Scientist: A lysine on a helix of the putative HNH nuclease YajD, from Bacillota, meets both CDR1 and CDR3 of this nanobody.

The target is: MNFYKSTAWKNKQKKILRRDEYLCQECKRYGKSTKADTVHHIIPISEDKTKRLDSHNLISLCGDCHNKMHNRVTNELSDKGLDLRSRKYPPSS

The starting binder, numbered sequentially, is: QLQLVESGGGLVQAGGSMRLSCAASRNDGIVYMGWHRQAPGKQRELVAKIIGSYIIYADSVKGRFTISRDNTKNTVYLQMNSLKVEDTAVYYCAAGAYYDNKVYWGQGTQVTVSS

Co-folded model of the target and the binder:
Amino acid sequence: MNFYKSTAWKNKQKKILRRDEYLCQECKRYGKSTKADTVHHIIPISEDKTKRLDSHNLISLCGDCHNKMHNRVTNELSDKGLDLRSRKYPPSS
Amino acid sequence: QLQLVESGGGLVQAGGSMRLSCAASRNDGIVYMGWHRQAPGKQRELVAKIIGSYIIYADSVKGRFTISRDNTKNTVYLQMNSLKVEDTAVYYCAAGAYYDNKVYWGQGTQVTVSS
Repeated sequence: MNFYKSTAWKNKQKKILRRDEYLCQECKRYGKSTKADTVHHIIPISEDKTKRLDSHNLISLCGDCHNKMHNRVTNELSDKGLDLRSRKYPPSS
Repeated sequence: QLQLVESGGGLVQAGGSMRLSCAASRNDGIVYMGWHRQAPGKQRELVAKIIGSYIIYADSVKGRFTISRDNTKNTVYLQMNSLKVEDTAVYYCAAGAYYDNKVYWGQGTQVTVSS
């Protein structure tokens, strides 16, 4: 079964969207009010499956911001994806 | 429009050290800052890049060069130690911002390492 069709994911997605007031959190950070279209995994599932339902690892984004989070050729986190991850998981101290 | 201003280049003897600085004209929205270089007859190559807490170095400079950022300013530094003649190049500051997909470049500063 596809994880993104699971009941667990659909329920978590609703919770994250409500937490984020249905607004793109990257746009909000930079002073813009933009409707969220999706919920993004800050650390990708392919890197750490244990965080796939972790609310701290999830963030609401608009389509434009979400499209910028991964390199389209390699599917790795882009510089923007790494910047967001660095903010959410800063080094100790 | 984001503008980058480099400083600190010049002439240095092999084995010496040099520090480059790059200041960004805006304080908000910068995703990464870094340095590229272009030697005569060669393609421009990444030297070092800092993205939040992540730092990337080219293999050719690891252990000799250190990138750092002033947490209170949009200023990035490149400390270059144990310089070699092959480090001779024009060094370009680079940055990217959250609001577009452009790479912003400085004008470049010449670094010349003499034997």

Colleague: That is target K80. All structures and outcomes here are computed predictions, untested by experiment.

Scientist: Binder I51 in CDR2 rests against target D79, L82 and D83, while the backbone of A97 in CDR3 hydrogen-bonds to target K80. Would you expect I51M with A97E to destabilise the complex?

Colleague: Yes, it is likely much less stable. The mutant has no reliable placement, and neither replacement can be blamed individually.

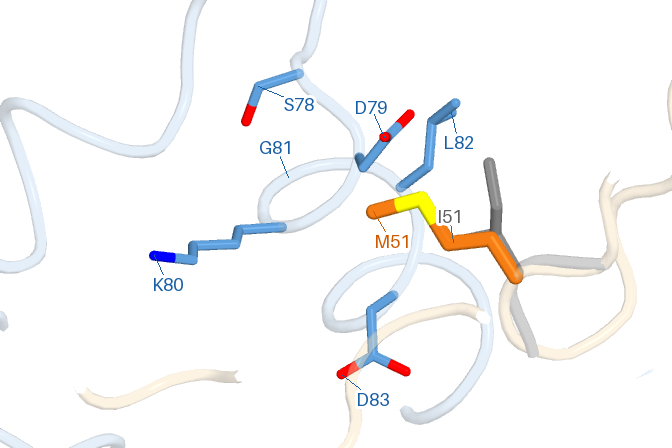
I51M is overlaid on the earlier pose near target D79, L82 and D83, with the old side chain gray, the new orange and the target blue. Here and below, any dashes link polar atoms that lie close in one sampled model; the description keeps to bonds found in a majority of the models.

Scientist: Binder S53 in CDR2 hydrogen-bonds to target S86 and touches P91. How would binding shift with S53D?

Colleague: It would likely weaken sharply. No dependable pose emerges; perhaps a negative charge suits this spot poorly.

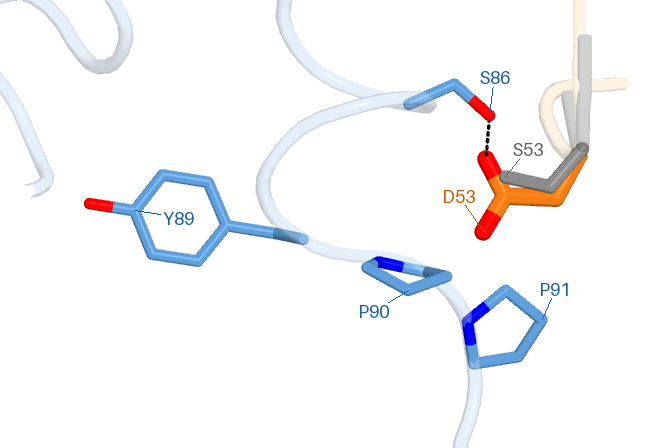
S53D is shown with target S86, Y89, P90 and P91.

Scientist: Binder V31 in CDR1 sits against target D79, K80 and D83. Any binding penalty from V31R?

Colleague: Yes, a large predicted penalty, and the pose becomes uncertain. Despite the nearby acids, arginine may be too bulky.

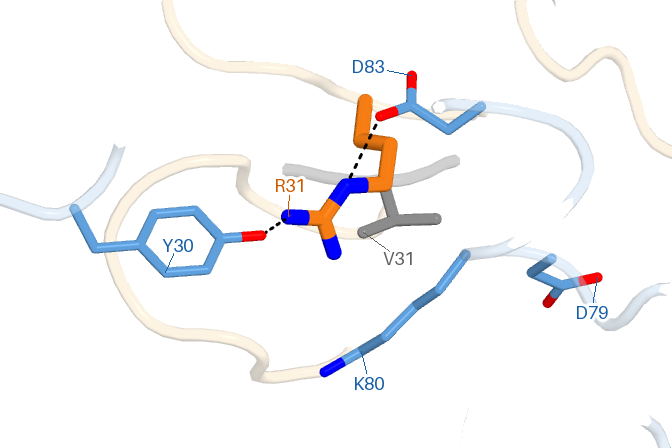
V31R is shown with target D79, K80 and D83.

Scientist: Back at the binder serine beside target S86 and P91, does S53R improve recognition?

Colleague: Yes, predicted recognition improves, making this mutant the incumbent, our best so far. R53 keeps the backbone bond to target S86 and lies against it, while binder Y54 gains contacts with target Y89 and P91. Some other contacts lapse, but CDR2 may sit better overall.

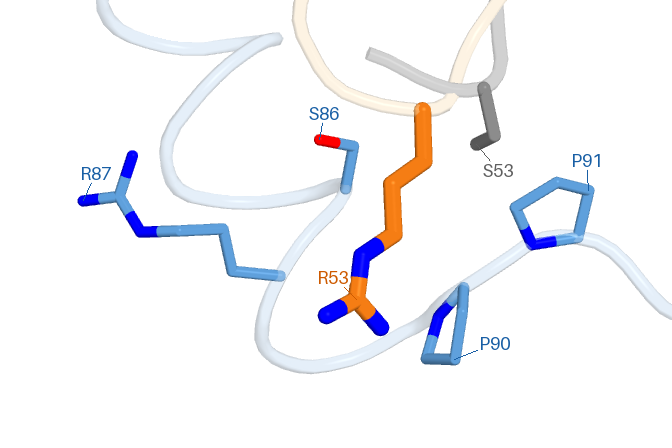
S53R is shown with target S86, R87, P90 and P91.

Scientist: Binder G29 in CDR1 only grazes target Y30, as Y99 in CDR3 does target K68. Would you expect G29D with Y99W to destabilise the complex?

Colleague: No, it is likely stabilised, and both join the incumbent. D29 rests on target Y30, and W99 spreads across target Y30, K32, C65 and K68. The broad indole plausibly covers more surface, though this mutant cannot apportion the credit.

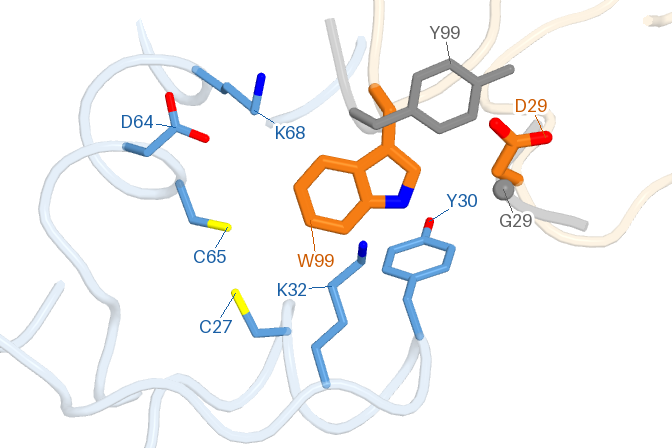
G29D and Y99W are shown with target Y30, K32, C65 and K68.

Scientist: How would binding shift with I51L and W99Y, changing that tryptophan and the isoleucine against target D79, L82 and D83?

Colleague: It would likely weaken greatly. With no trustworthy pose, either replacement or both could be responsible.

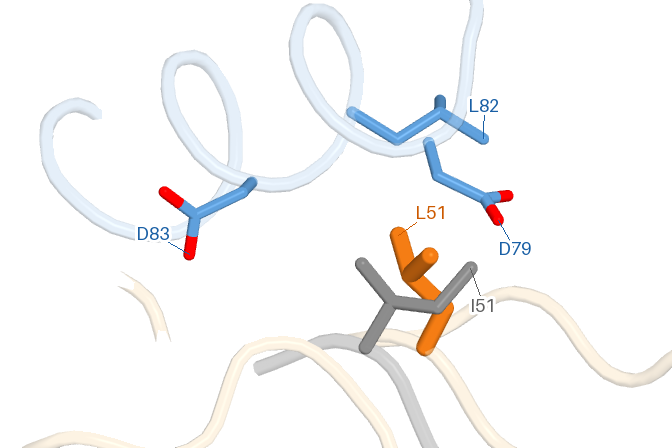
I51L is shown with target D79, L82 and D83.

Scientist: Binder A97 now just brushes target K80. Any penalty from A97L?

Colleague: None; it's a predicted bonus, and L97 enters the incumbent. Leucine also just brushes K80, so its contacts don't explain the gain. Elsewhere, binder Y54 trades a hydrogen bond to target R85 for one to the Y89 backbone.

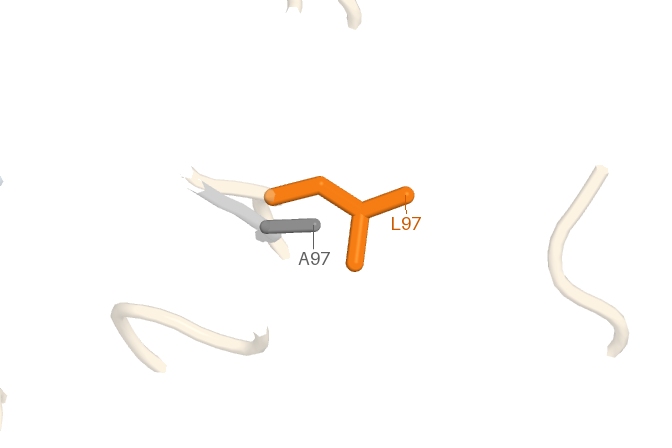
A97L is shown with no target residue close enough to draw.

Scientist: Binder Y98 in CDR3 nestles among target E26, Y30, C65, K68, M69 and K80, its backbone bonding to K80. Does Y98H improve recognition?

Colleague: No, predicted recognition worsens. Histidine keeps the backbone bond but packs only against target E26 and Y30, and binder W99 loses target C65 and K68. The smaller ring probably underfills the site.

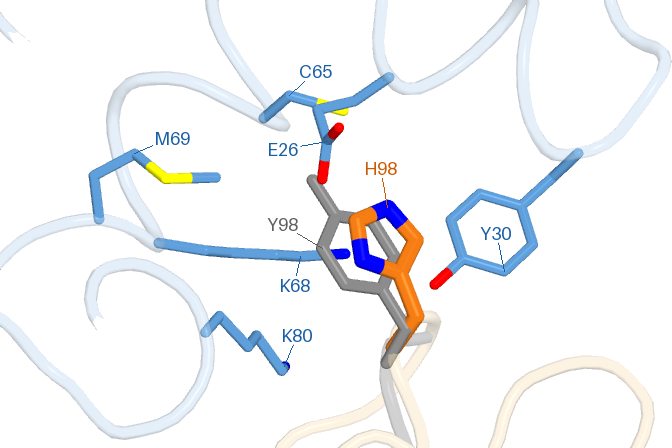
Y98H is shown with target E26, Y30, C65, K68, M69 and K80.

Scientist: Binder D28 in CDR1 scarcely reaches target Y30. Would you expect D28I to destabilise the complex?

Colleague: No, stability likely stays about the same, and the incumbent keeps D28. Isoleucine makes no lasting contact, suggesting a peripheral position.

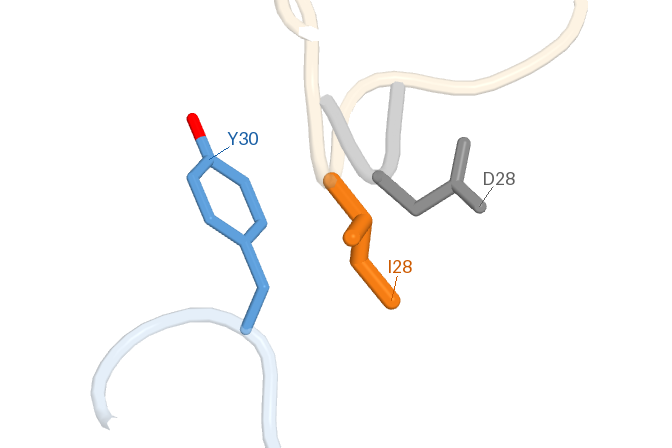
D28I is shown with target Y30.

Scientist: Binder W99 covers target Y30, K32, C65 and K68. How would binding shift with W99Y alone?

Colleague: It would likely weaken greatly. Tyrosine loses target C65 while retaining the others, so the indole's extra reach appears important, even with binder D29 present.

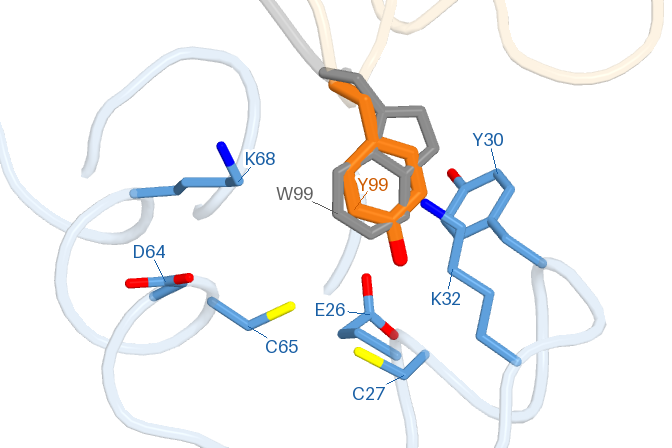
W99Y is shown with target Y30, K32, C65 and K68.

Scientist: Any penalty from Y98K, replacing the binder ring that lies among target Y30, M69 and their neighbours?

Colleague: Yes, a heavy predicted penalty, with no settled pose. Lysine lacks a flat packing face and may be repelled by target K68 and K80.

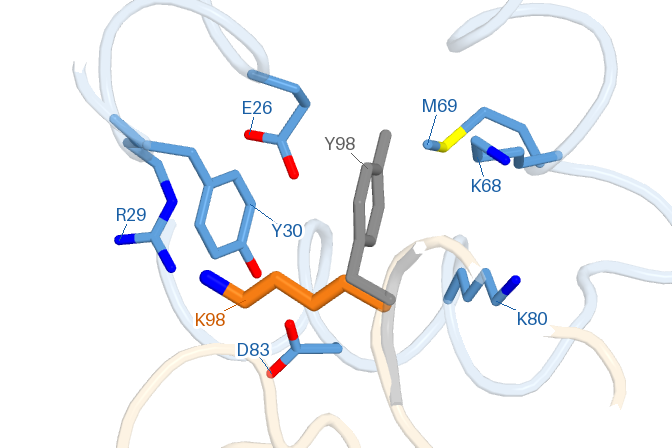
Y98K is overlaid on the earlier pose near target E26, Y30, K68, M69 and K80.

Scientist: Does V31A, trimming the binder valine against target D79, K80 and D83, improve recognition?

Colleague: No, predicted recognition is far worse, and the placement is unreliable. Since arginine also fares badly, the space seems to suit something of valine's size.

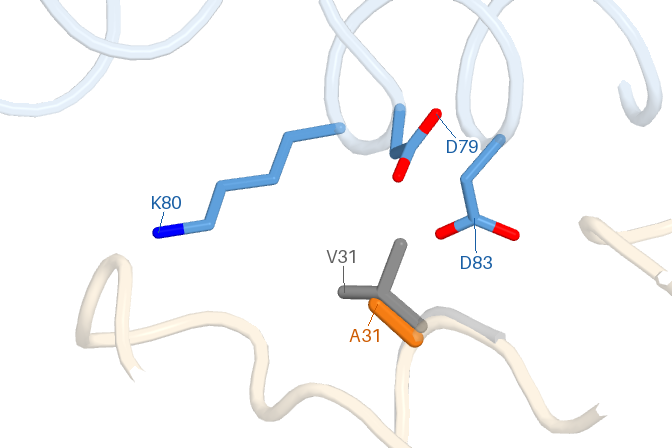
V31A is overlaid on the earlier pose near target D79, K80 and D83.

Scientist: Next to that valine, binder Y32 leans on target D79. Would you expect V31A with Y32F to destabilise the complex?

Colleague: Yes, it is likely severely destabilised, again without a credible pose. V31A does that alone, so this says little about the tyrosine's hydroxyl.

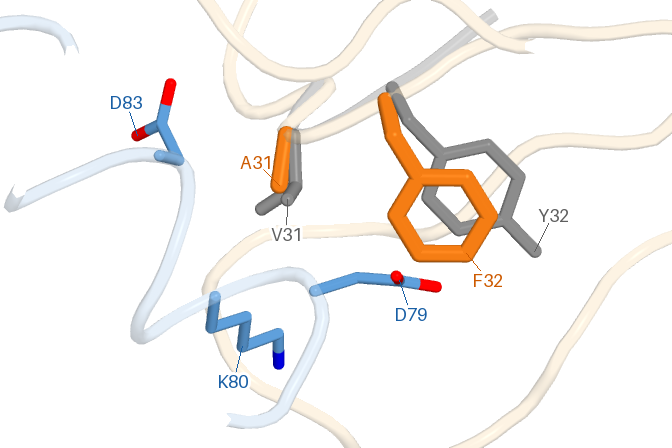
V31A and Y32F are shown with target D79, K80 and D83.

Scientist: How would binding shift with Y32R, at that same contact with target D79?

Colleague: It would likely weaken sharply. Arginine forms a salt bridge with D79, but binder V31 loses its hold on target D79 and K80. The charge pair may come at the expense of neighbouring packing.

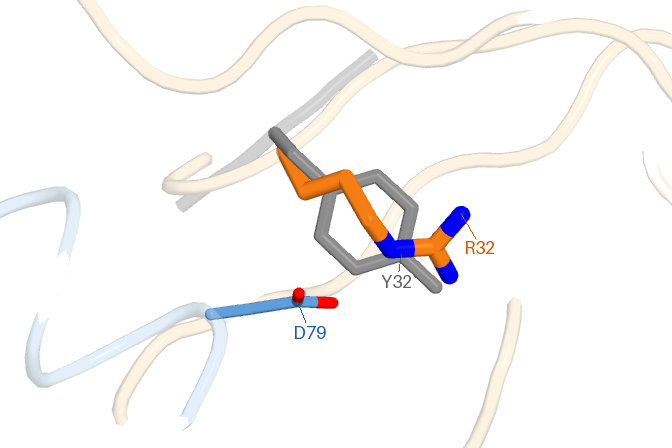
Y32R is shown with target D79.

Scientist: Binder N101 in CDR3 hydrogen-bonds to target K80, and binder Y98 fills the space between target Y30 and K80. Any penalty from Y98A with N101I?

Colleague: Yes, a large one is predicted, and the pose is unresolved. Losing the ring, the polar amide or both could account for it.

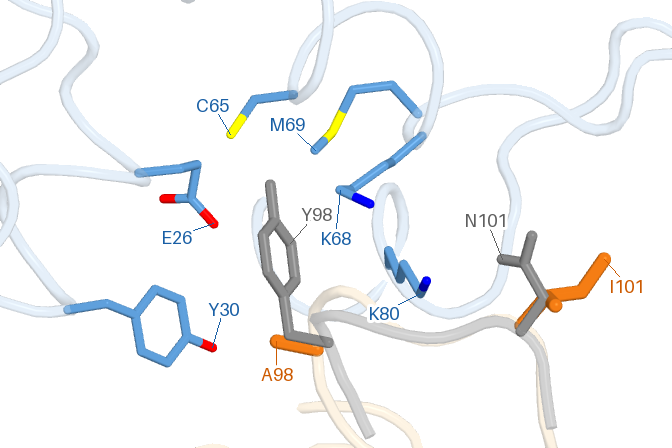
Y98A and N101I are overlaid on the earlier pose near target Y30, M69 and K80.

Scientist: Binder Y54 in CDR2 lies against target L82, R85, S86 and P91, and hydrogen-bonds to the backbones of R85 and Y89. Does Y54F improve recognition?

Colleague: No, predicted recognition worsens. Phenylalanine retains target L82, R85 and S86 but loses P91 and the hydrogen bonds. The hydroxyl probably anchors the ring.

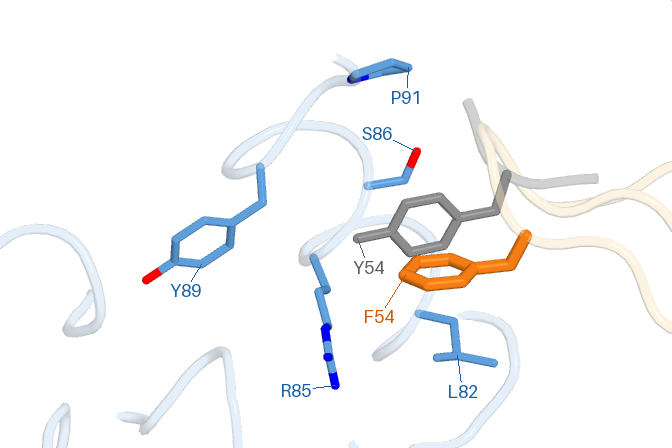
Y54F is shown with target L82, R85, S86, Y89 and P91.

Scientist: Would you expect Y54R, replacing that ring against target L82 and R85, to destabilise the complex?

Colleague: Yes, it is likely far less stable, with no convincing placement. Arginine gives up the aromatic face and may put positive charge beside target R85.

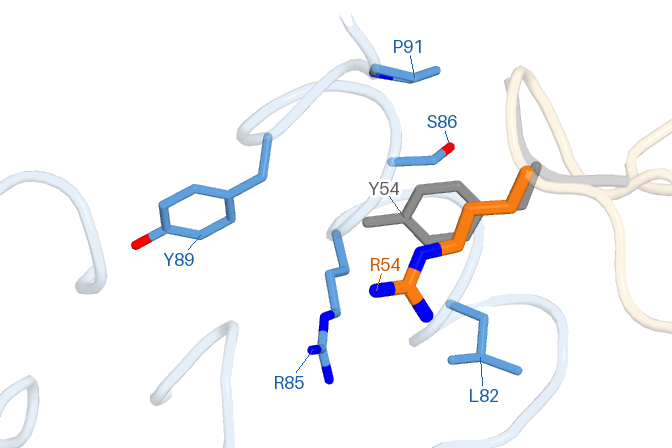
Y54R is shown with target L82, R85, S86, Y89 and P91.

Scientist: Binder I51 still meets target D79, L82 and D83. How would binding shift with I51L alone?

Colleague: It would likely weaken greatly, and no firm pose remains. Leucine is the same size but branches farther from the backbone, so shape seems to matter beyond hydrophobicity.

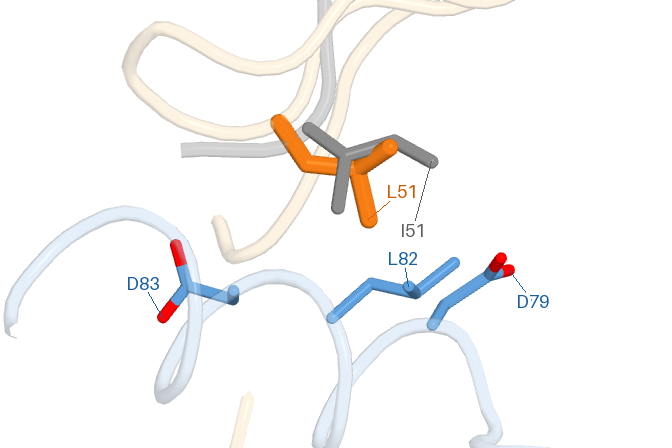
I51L is shown with target D79, L82 and D83.

Scientist: Binder D100 in CDR3 hydrogen-bonds to target K80 through its backbone. Any penalty from D100I?

Colleague: Yes, a large predicted penalty. Isoleucine has no persistent target contact. As the lost bond comes from the backbone, aspartate may help hold the loop in a shape that presents it.

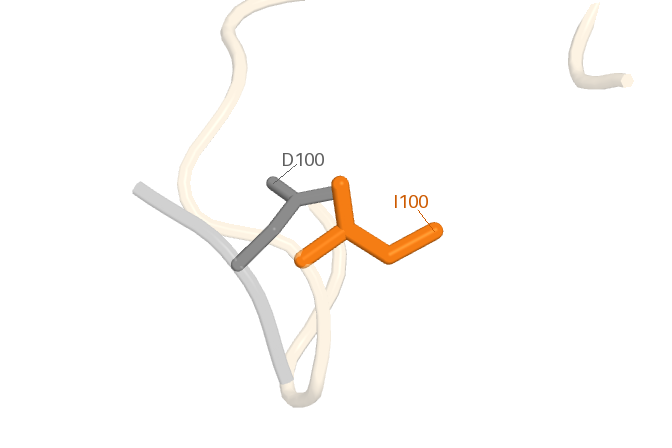
D100I is shown with no target residue close enough to draw.

Scientist: Which mutant ranks highest overall?

Colleague: The incumbent carrying G29D, S53R, A97L and Y99W. It is predicted to be far better than the start, with a confidently modelled interface.

Its sequence is: QLQLVESGGGLVQAGGSMRLSCAASRNDDIVYMGWHRQAPGKQRELVAKIIGRYIIYADSVKGRFTISRDNTKNTVYLQMNSLKVEDTAVYYCAAGLYWDNKVYWGQGTQVTVSS

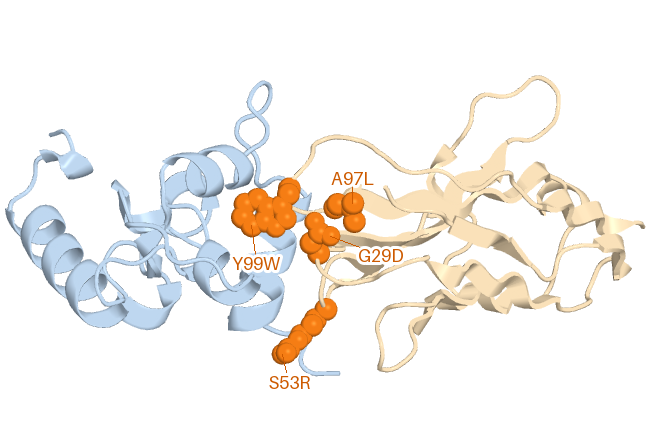
The whole final complex shows the target in pale blue and the binder in pale orange, with side chains that differ from the start as orange spheres.

Scientist: What does this target want from a binder?

Colleague: The predictions favor a close fit along the target helix from D79 to S86. On the binder, that means valine at 31, isoleucine at 51 and tyrosines at 32 and 54, the latter with its hydroxyl reaching the target backbone. Arginine is preferred at 53. Binder K49 forms a salt bridge with target D79, though no mutant tests it.

In CDR3, they favor large aromatics, Y98 and W99, against the target patch around Y30, C65 and K68. Binder D100 and N101 supply hydrogen bonds to target K80. Leucine outranks alanine at 97 for unclear reasons, while binder D29 touches target Y30 without separate evidence of benefit.

Binder position 28 looks tolerant. The predictions argue against smaller rings at 98 or 99, lysine at 98, alanine at 31, leucine at 51, aspartate at 53, isoleucine at 100, and arginine at 31, 32 or 54, even where a salt bridge is on offer.